# Editing a nanobody against a MarR family regulator

The target is a MarR family DNA-binding transcriptional regulator from Prolixibacteraceae.

Target sequence: MQTEKPLGYLLGKTMRIFKSKLSEKFRQQKIDLTFDLVVILFEIGDKEDMTQQDLSEIIIRDKSAILRQVNTLIDKRYLVRLPDKLDKRKKNLILTHKGYQVLTQARATGISLSNELLQGVTDEEFLTFFRVLNKIRENSEGSNIPNS

Starting nanobody, numbered sequentially along its chain: QVQLVESGGGLVQAGGSLRLSCAVSGRTTGIAVMGWFRQAPGKEREFVATISRKRGSTLYADSVKGRFTISRDTAKNMVFLQMNSLKIEDTALYYCAVAGDSFLFNGYVYLIEDYWGQGTQVTVSS

In silico complex, binder last:
Amino acid sequence: MQTEKPLGYLLGKTMRIFKSKLSEKFRQQKIDLTFDLVVILFEIGDKEDMTQQDLSEIIIRDKSAILRQVNTLIDKRYLVRLPDKLDKRKKNLILTHKGYQVLTQARATGISLSNELLQGVTDEEFLTFFRVLNKIRENSEGSNIPNS
Amino acid sequence: QVQLVESGGGLVQAGGSLRLSCAVSGRTTGIAVMGWFRQAPGKEREFVATISRKRGSTLYADSVKGRFTISRDTAKNMVFLQMNSLKIEDTALYYCAVAGDSFLFNGYVYLIEDYWGQGTQVTVSS
Repeated sequence: MQTEKPLGYLLGKTMRIFKSKLSEKFRQQKIDLTFDLVVILFEIGDKEDMTQQDLSEIIIRDKSAILRQVNTLIDKRYLVRLPDKLDKRKKNLILTHKGYQVLTQARATGISLSNELLQGVTDEEFLTFFRVLNKIRENSEGSNIPNS
Repeated sequence: QVQLVESGGGLVQAGGSLRLSCAVSGRTTGIAVMGWFRQAPGKEREFVATISRKRGSTLYADSVKGRFTISRDTAKNMVFLQMNSLKIEDTALYYCAVAGDSFLFNGYVYLIEDYWGQGTQVTVSS
């Protein structure tokens, strides 16, 4: 008897492991961020003129969840909202100095975990994996140009 | 959505200098990193340099460290590559690229959600 695991099951199971181990490392290093919160800081990172709407589109997460998580990060003093210079109706999300410091620490922790979990993975295997992930993303964006 | 136009390539004698420019236009909101890659005839494209958009942090390939300098002008959405002490081995088609993120794994630089220019030729003669 042969069985197949669907794509979502395989990816979901692997992601749950990564989230669990990252959260434990964050606790050990006294980083006060959940996985969902740190993703927001990562996406803002070195981008310019990032609004909450832009963030919602990039992360593919419910807008009300993004609002609550942004507010949590503002309450922790990792982010501020500032009016855009050209369009005062827009509020840009800006990392504070404290926000950049915690992002840098969280990034280093994530790299350390990735190295640990990728032990024994060859360069060829990782390149293939990266290409597969990119193709999945491209397929999810539709087929406006079939020759991808 | 994002368009990149390189300029500044050309023919130069070994030991000389060139400055490459890349103009980035279109919807740039999601861009956090900008950089240069190159491809010599018959070889795979290789990383040259990156610079983070907001903070200006740089990363260079070992083969160009100390000779090449990447910089950017955030107000004009431009990225530059100053190439000094050029060698024949630097002959390649140089591509500008921008991306939402980048990472380094086993010496390779990977770009995520990337856009590329058409390239500008740099030819170094003896």

Every structure here, and every verdict on how an edit affects binding, comes from computation rather than measurement.

## CDR2 and the target's D46 loop

The first mutant, G30S/S52D/R55H/G100K, is predicted to destabilize the complex severely. In the starting nanobody, S52 and R55 both engage target D46, and R55 also rests against target Y100. An aspartate at 52 could repel D46, but the mutant has no reliable modelled pose, and any of the four edits may be responsible.

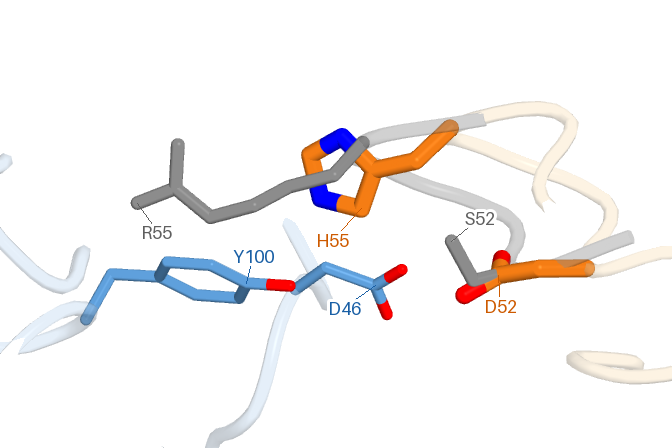
Binder edits R55H and S52D near target D46 and Y100, with old side chains in gray, new ones in orange and target residues in blue. In every panel, a dashed line is a polar contact in that particular model; the discussion ignores those that don't recur across predictions.

## CDR3 and the helix carrying F126 and F130

R55Y/F103L/F105N/Y110F also brings a large predicted destabilization. Binder F103, F105 and Y110 originally cover a hydrophobic patch made of target L118, F126 and F130. The mutant cannot be placed with confidence, though trading two rings for leucine and polar asparagine plausibly leaves that patch poorly covered.

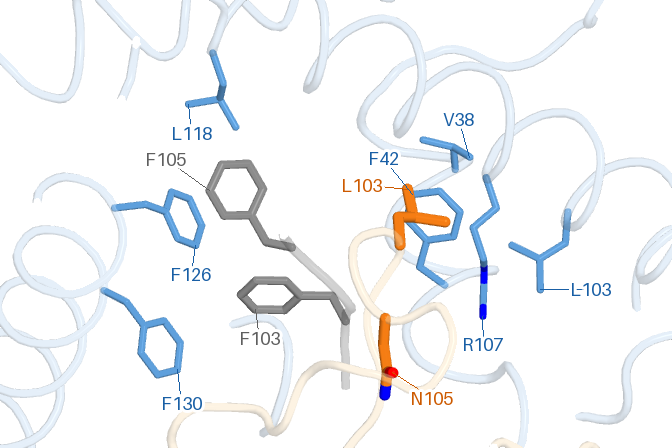
F103L and F105N laid onto the earlier design's pose, with target residues including L118, F126 and F130.

K54N/Y110W/L111P/I112V is expected to destabilize the complex sharply. Before the edits, binder K54 shares a backbone hydrogen bond with target D46, while binder Y110 lies against target F126 and F130. Tryptophan might crowd that site, or proline might distort CDR3, but there is no dependable pose to check.

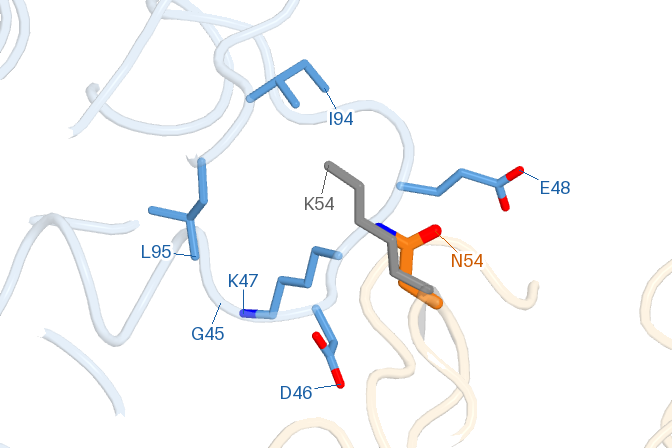
K54N beside target G45, D46, K47 and E48.

## CDR1 and CDR2 along the acidic surface

T29S leaves predicted stability about the same. Threonine and serine alike only graze target K47 through M50 and D54, so the lost methyl group seems to matter little. Binder R27 gains a salt bridge to target D54 without evident benefit, and the starting design remains the current lead.

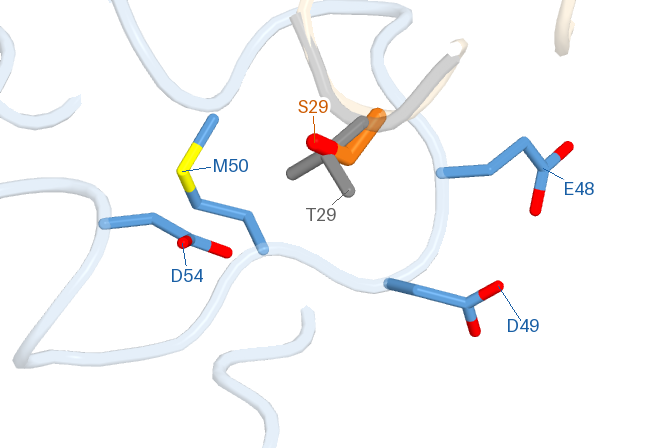
T29S beside target E48, D49, M50 and D54.

S52L/R55V/G100V/L111F strongly destabilizes the modelled complex, leaving no trustworthy pose. Binder S52 and R55 both touched target D46, and branched hydrocarbons may be poor neighbours for its carboxylate. Valine at binder 100 could also restrict a backbone that glycine kept flexible.

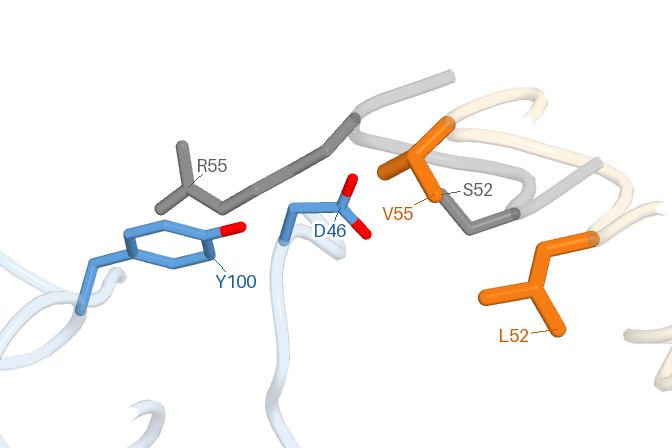
R55V and S52L near target D46 and Y100.

R55Y alone is predicted to stabilize the complex and becomes the current lead. Tyrosine gives up a backbone hydrogen bond to target D46, but still lies against D46 and Y100 and now reaches target L95. A flat ring probably suits this partly hydrophobic spot better than flexible arginine.

Nearby, binder S52 gains a hydrogen bond to target D46, and binder K54 meets target E48. The gain comes even though binder F103 loses contact with target F130 and binder D101 approaches the like-charged target E43. R55Y also appeared in the second mutant, which shows how a group of edits can hide a useful one.

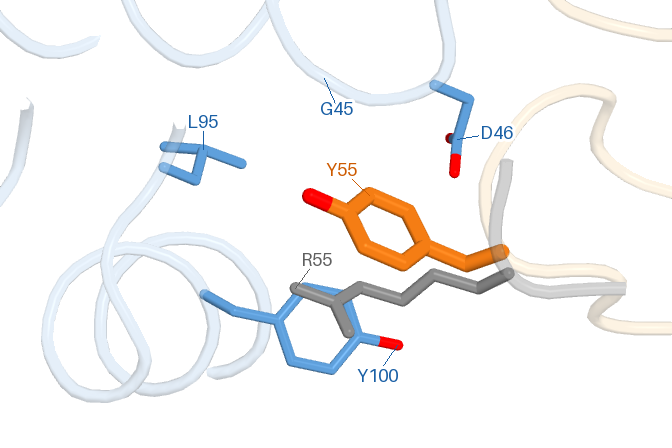
R55Y among target G45, D46, L95 and Y100.

## The CDR3 rim

L111M destabilizes the predicted complex relative to the new lead. Either side chain only brushes target F130, so the local contacts offer no explanation. Elsewhere, binder F103 loses contact with target L118, which may outweigh the separation of binder D101 from target E43.

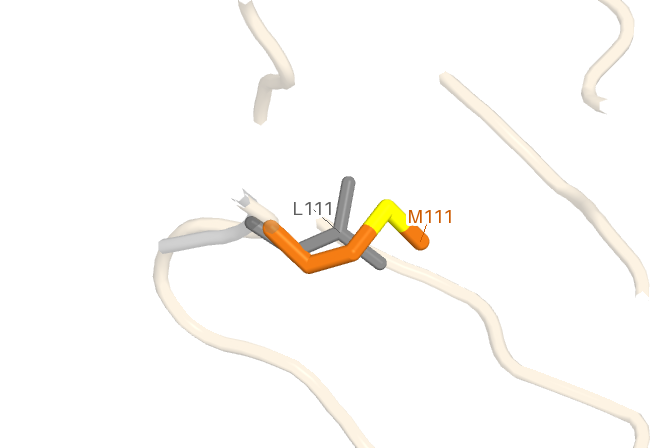
L111M, with no target residue close enough to be drawn.

## Around target D46, E48 and F126

For S52A/Y55W/G100S/Y110T, the computed destabilization is large. Binder W55 keeps tyrosine's packing partners and adds hydrogen bonds to target G45 and D46, but A52 loses serine's hydrogen bond to D46. Binder T110 touches only target F130, where tyrosine spanned F126, L127 and F130. These losses may dominate, along with broken contacts from binder K54 to target E48 and binder F103 to target L118.

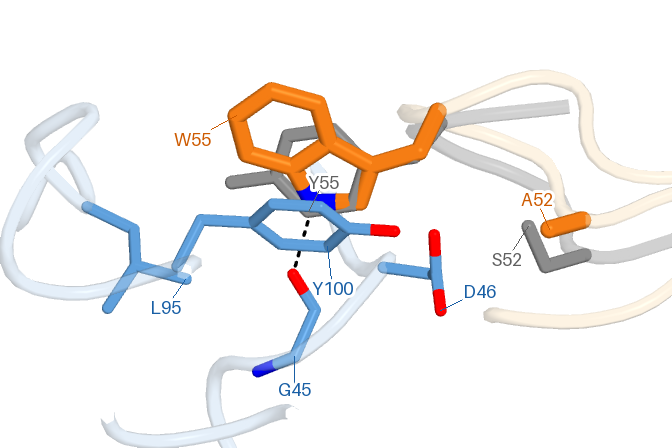
Y55W and S52A with target G45, D46, L95 and Y100.

R53K is predicted to destabilize the complex. Arginine lies against target E48, whereas lysine hardly reaches it, and the hydrogen bond from binder S52 to target D46 disappears. Since the charge is unchanged, arginine's length and broad, flat tip are the likelier assets.

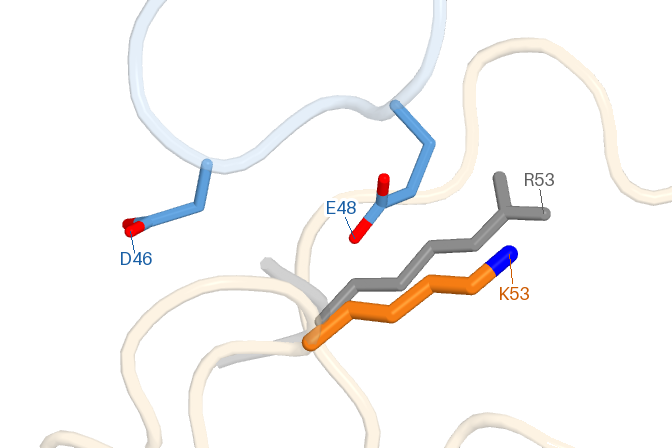
R53K next to target D46 and E48.

## CDR1 and the helix carrying D54 and I58

T29S/G30F/F103Y/E113D stabilizes the modelled complex, and all four edits join R55Y in the current lead. Binder S29 now hydrogen-bonds to target D54. Binder F30 settles against target D54 and I58, where glycine offered no side chain.

In CDR3, Y103 keeps contact with target L118 and F126 but not S114, and D113 stays as peripheral to target R137 as glutamate was. The new ring at 30 is an appealing explanation, especially as T29S alone was neutral, but no mutant isolates it.

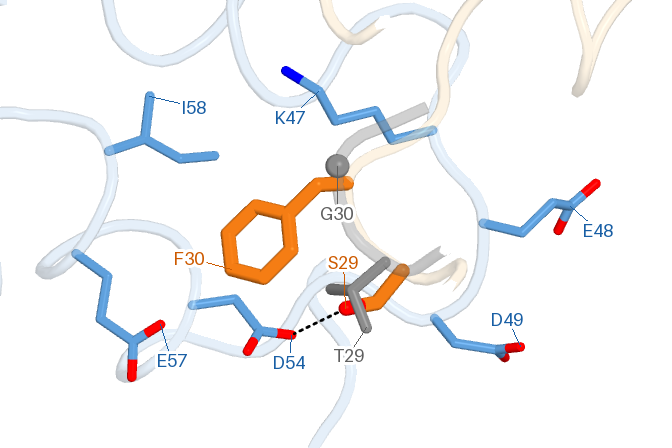
T29S and G30F with target residues including D54, E57 and I58.

## The hydrophobic patch around L118 and V121

Y55I/G100D/F105T/I112V is predicted to destabilize the complex greatly, and no reliable pose emerges. In the current lead, binder F105 nestles against target L118, V121 and F126, a surface that small, polar threonine would probably cover poorly. Losing the ring at binder 55, or shortening binder I112 where it meets target F130, could add to the cost.

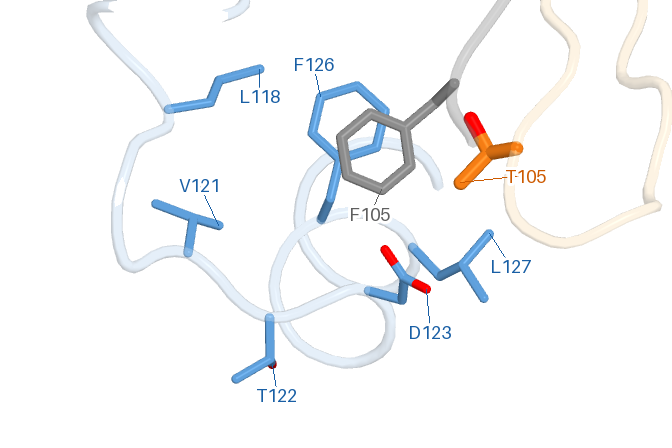
F105T with target residues including L118, V121 and F126.

F30D/F105I/Y110L/I112L likewise causes a steep drop in predicted stability. Binder D30 loses the ring's packing and brings a negative charge toward an acidic surface, while binder R27 loses its salt bridge to target E57. Binder I105 retains only target F126, and binder Y103 lets go of target L118. The leucines at 110 and 112 keep their predecessors' partners, so suspicion falls mostly on positions 30 and 105.

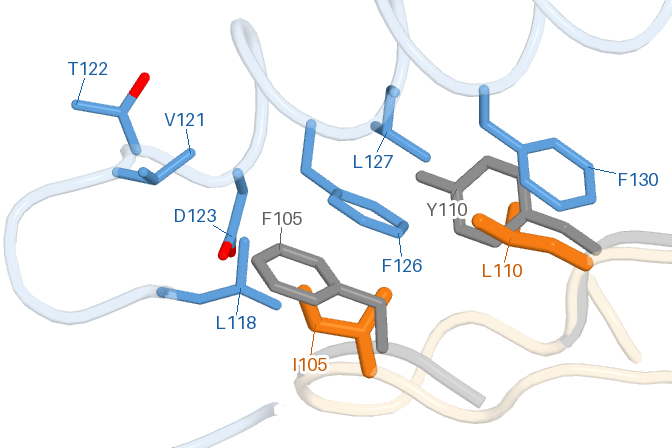
Y110L and F105I with target residues including L118, V121, F126, L127 and F130.

With F30P/S52R/G100K/F105V, the complex is again heavily destabilized in the prediction, and its arrangement is uncertain. The edits remove the binder rings that met target I58 and L118. They also put long, charged side chains in place of small ones beside target D46 and K47, where there may be little room.

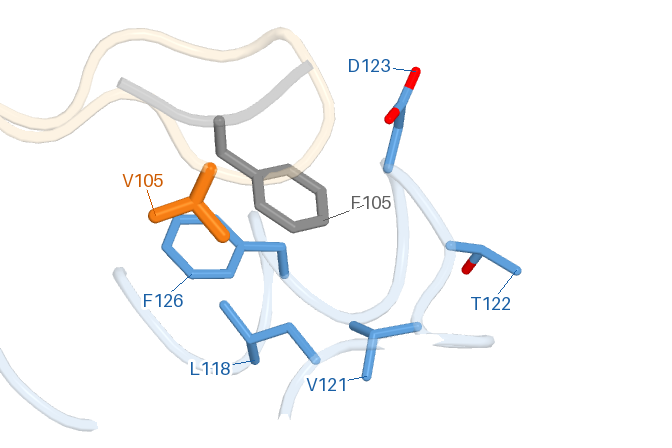
F105V laid onto the earlier design's pose, near target L118, V121, T122, D123 and F126.

## Contacts across the three loops

F30L/Y55W/Y103M/N106R is expected to destabilize the complex. Binder L30 keeps phenylalanine's partners, and W55 adds a hydrogen bond to the backbone of target G45. Binder R106 replaces asparagine's hydrogen bond to target D123 with a salt bridge and also bonds to the backbone of target V121. However, binder M103 loses target L118 and binder F105 loses target V121, suggesting that the new polar contacts do not repay the lost hydrophobic packing.

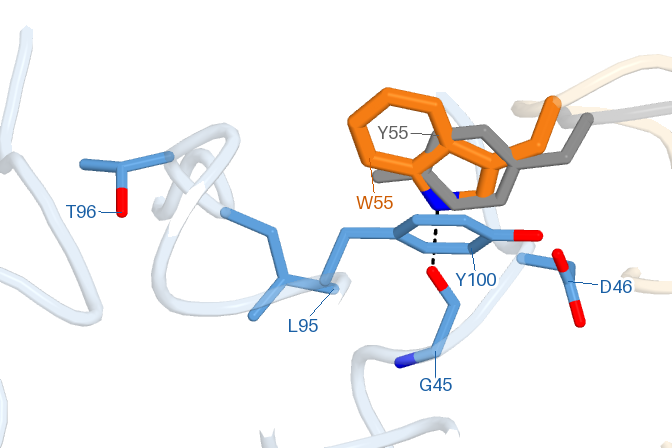
Y55W among target G45, D46, L95, T96 and Y100.

S29T/F30G/A32S/R53Y also destabilizes the computed complex. Reverting binder positions 29 and 30 removes the hydrogen bond to target D54 and the ring against target D54 and I58. Binder S32 and Y53 keep the earlier partners, although binder S52 loses its packing against target D46. This supports a role for the S29 and F30 pair without proving it.

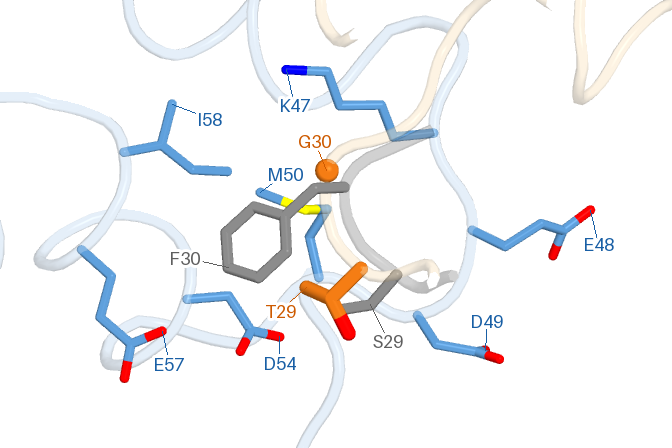
F30G and S29T with target residues including K47, M50, D54 and I58.

Y108V makes no appreciable difference to predicted stability, and the current lead is kept. Binder Y108 touched target D123 in the starting design, but here neither tyrosine nor valine holds a lasting contact, which probably explains the tolerance.

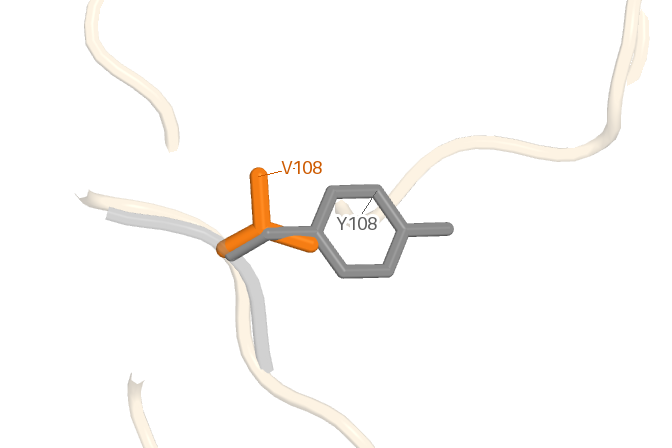
Y108V, with no target residue near enough to be shown.

## The whole interface

The best design overall is T29S/G30F/R55Y/F103Y/E113D. It is predicted to form a far more stable complex than the starting nanobody, with moderate confidence in the modelled interface.

Final sequence: QVQLVESGGGLVQAGGSLRLSCAVSGRTSFIAVMGWFRQAPGKEREFVATISRKYGSTLYADSVKGRFTISRDTAKNMVFLQMNSLKIEDTALYYCAVAGDSYLFNGYVYLIDDYWGQGTQVTVSS

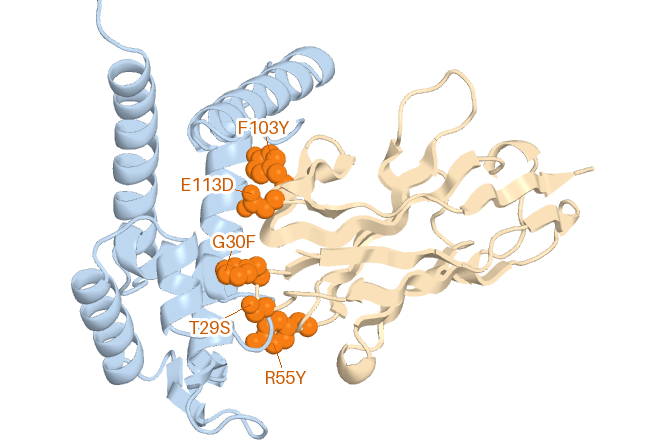
The whole final complex, with the target in pale blue, the binder in pale orange and side chains that differ from the start as orange spheres.

Along the target's acidic stretch from D46 to E57, the predictions favor polar partners flanked by rings. Small serines at binder 29 and 52 hydrogen-bond to target D54 and D46, and binder R27 pairs with target D54 and E57. Binder K54 bonds to the backbone of target D46, and arginine is preferred over lysine at 53, beside target E48. Of the flanking rings, binder Y55 against target L95 and Y100 has the most direct support, while binder F30 against target I58 is tested only alongside other edits.

On the target's hydrophobic patch of L118, V121, F126, L127 and F130, the predictions favor broad aromatic coverage from binder positions 103, 105 and 110. Binder I112 adds nonpolar contact, and N106 hydrogen-bonds to target D123 at the edge.

The predictions argue against shrinking those rings, replacing binder S52 or G100, or putting an acid at binder 30, although these warnings all come from combined edits. Even a mild swap at the rim, such as L111M, can lower predicted stability, and extra hydrogen bonds appear to be a poor trade for lost packing.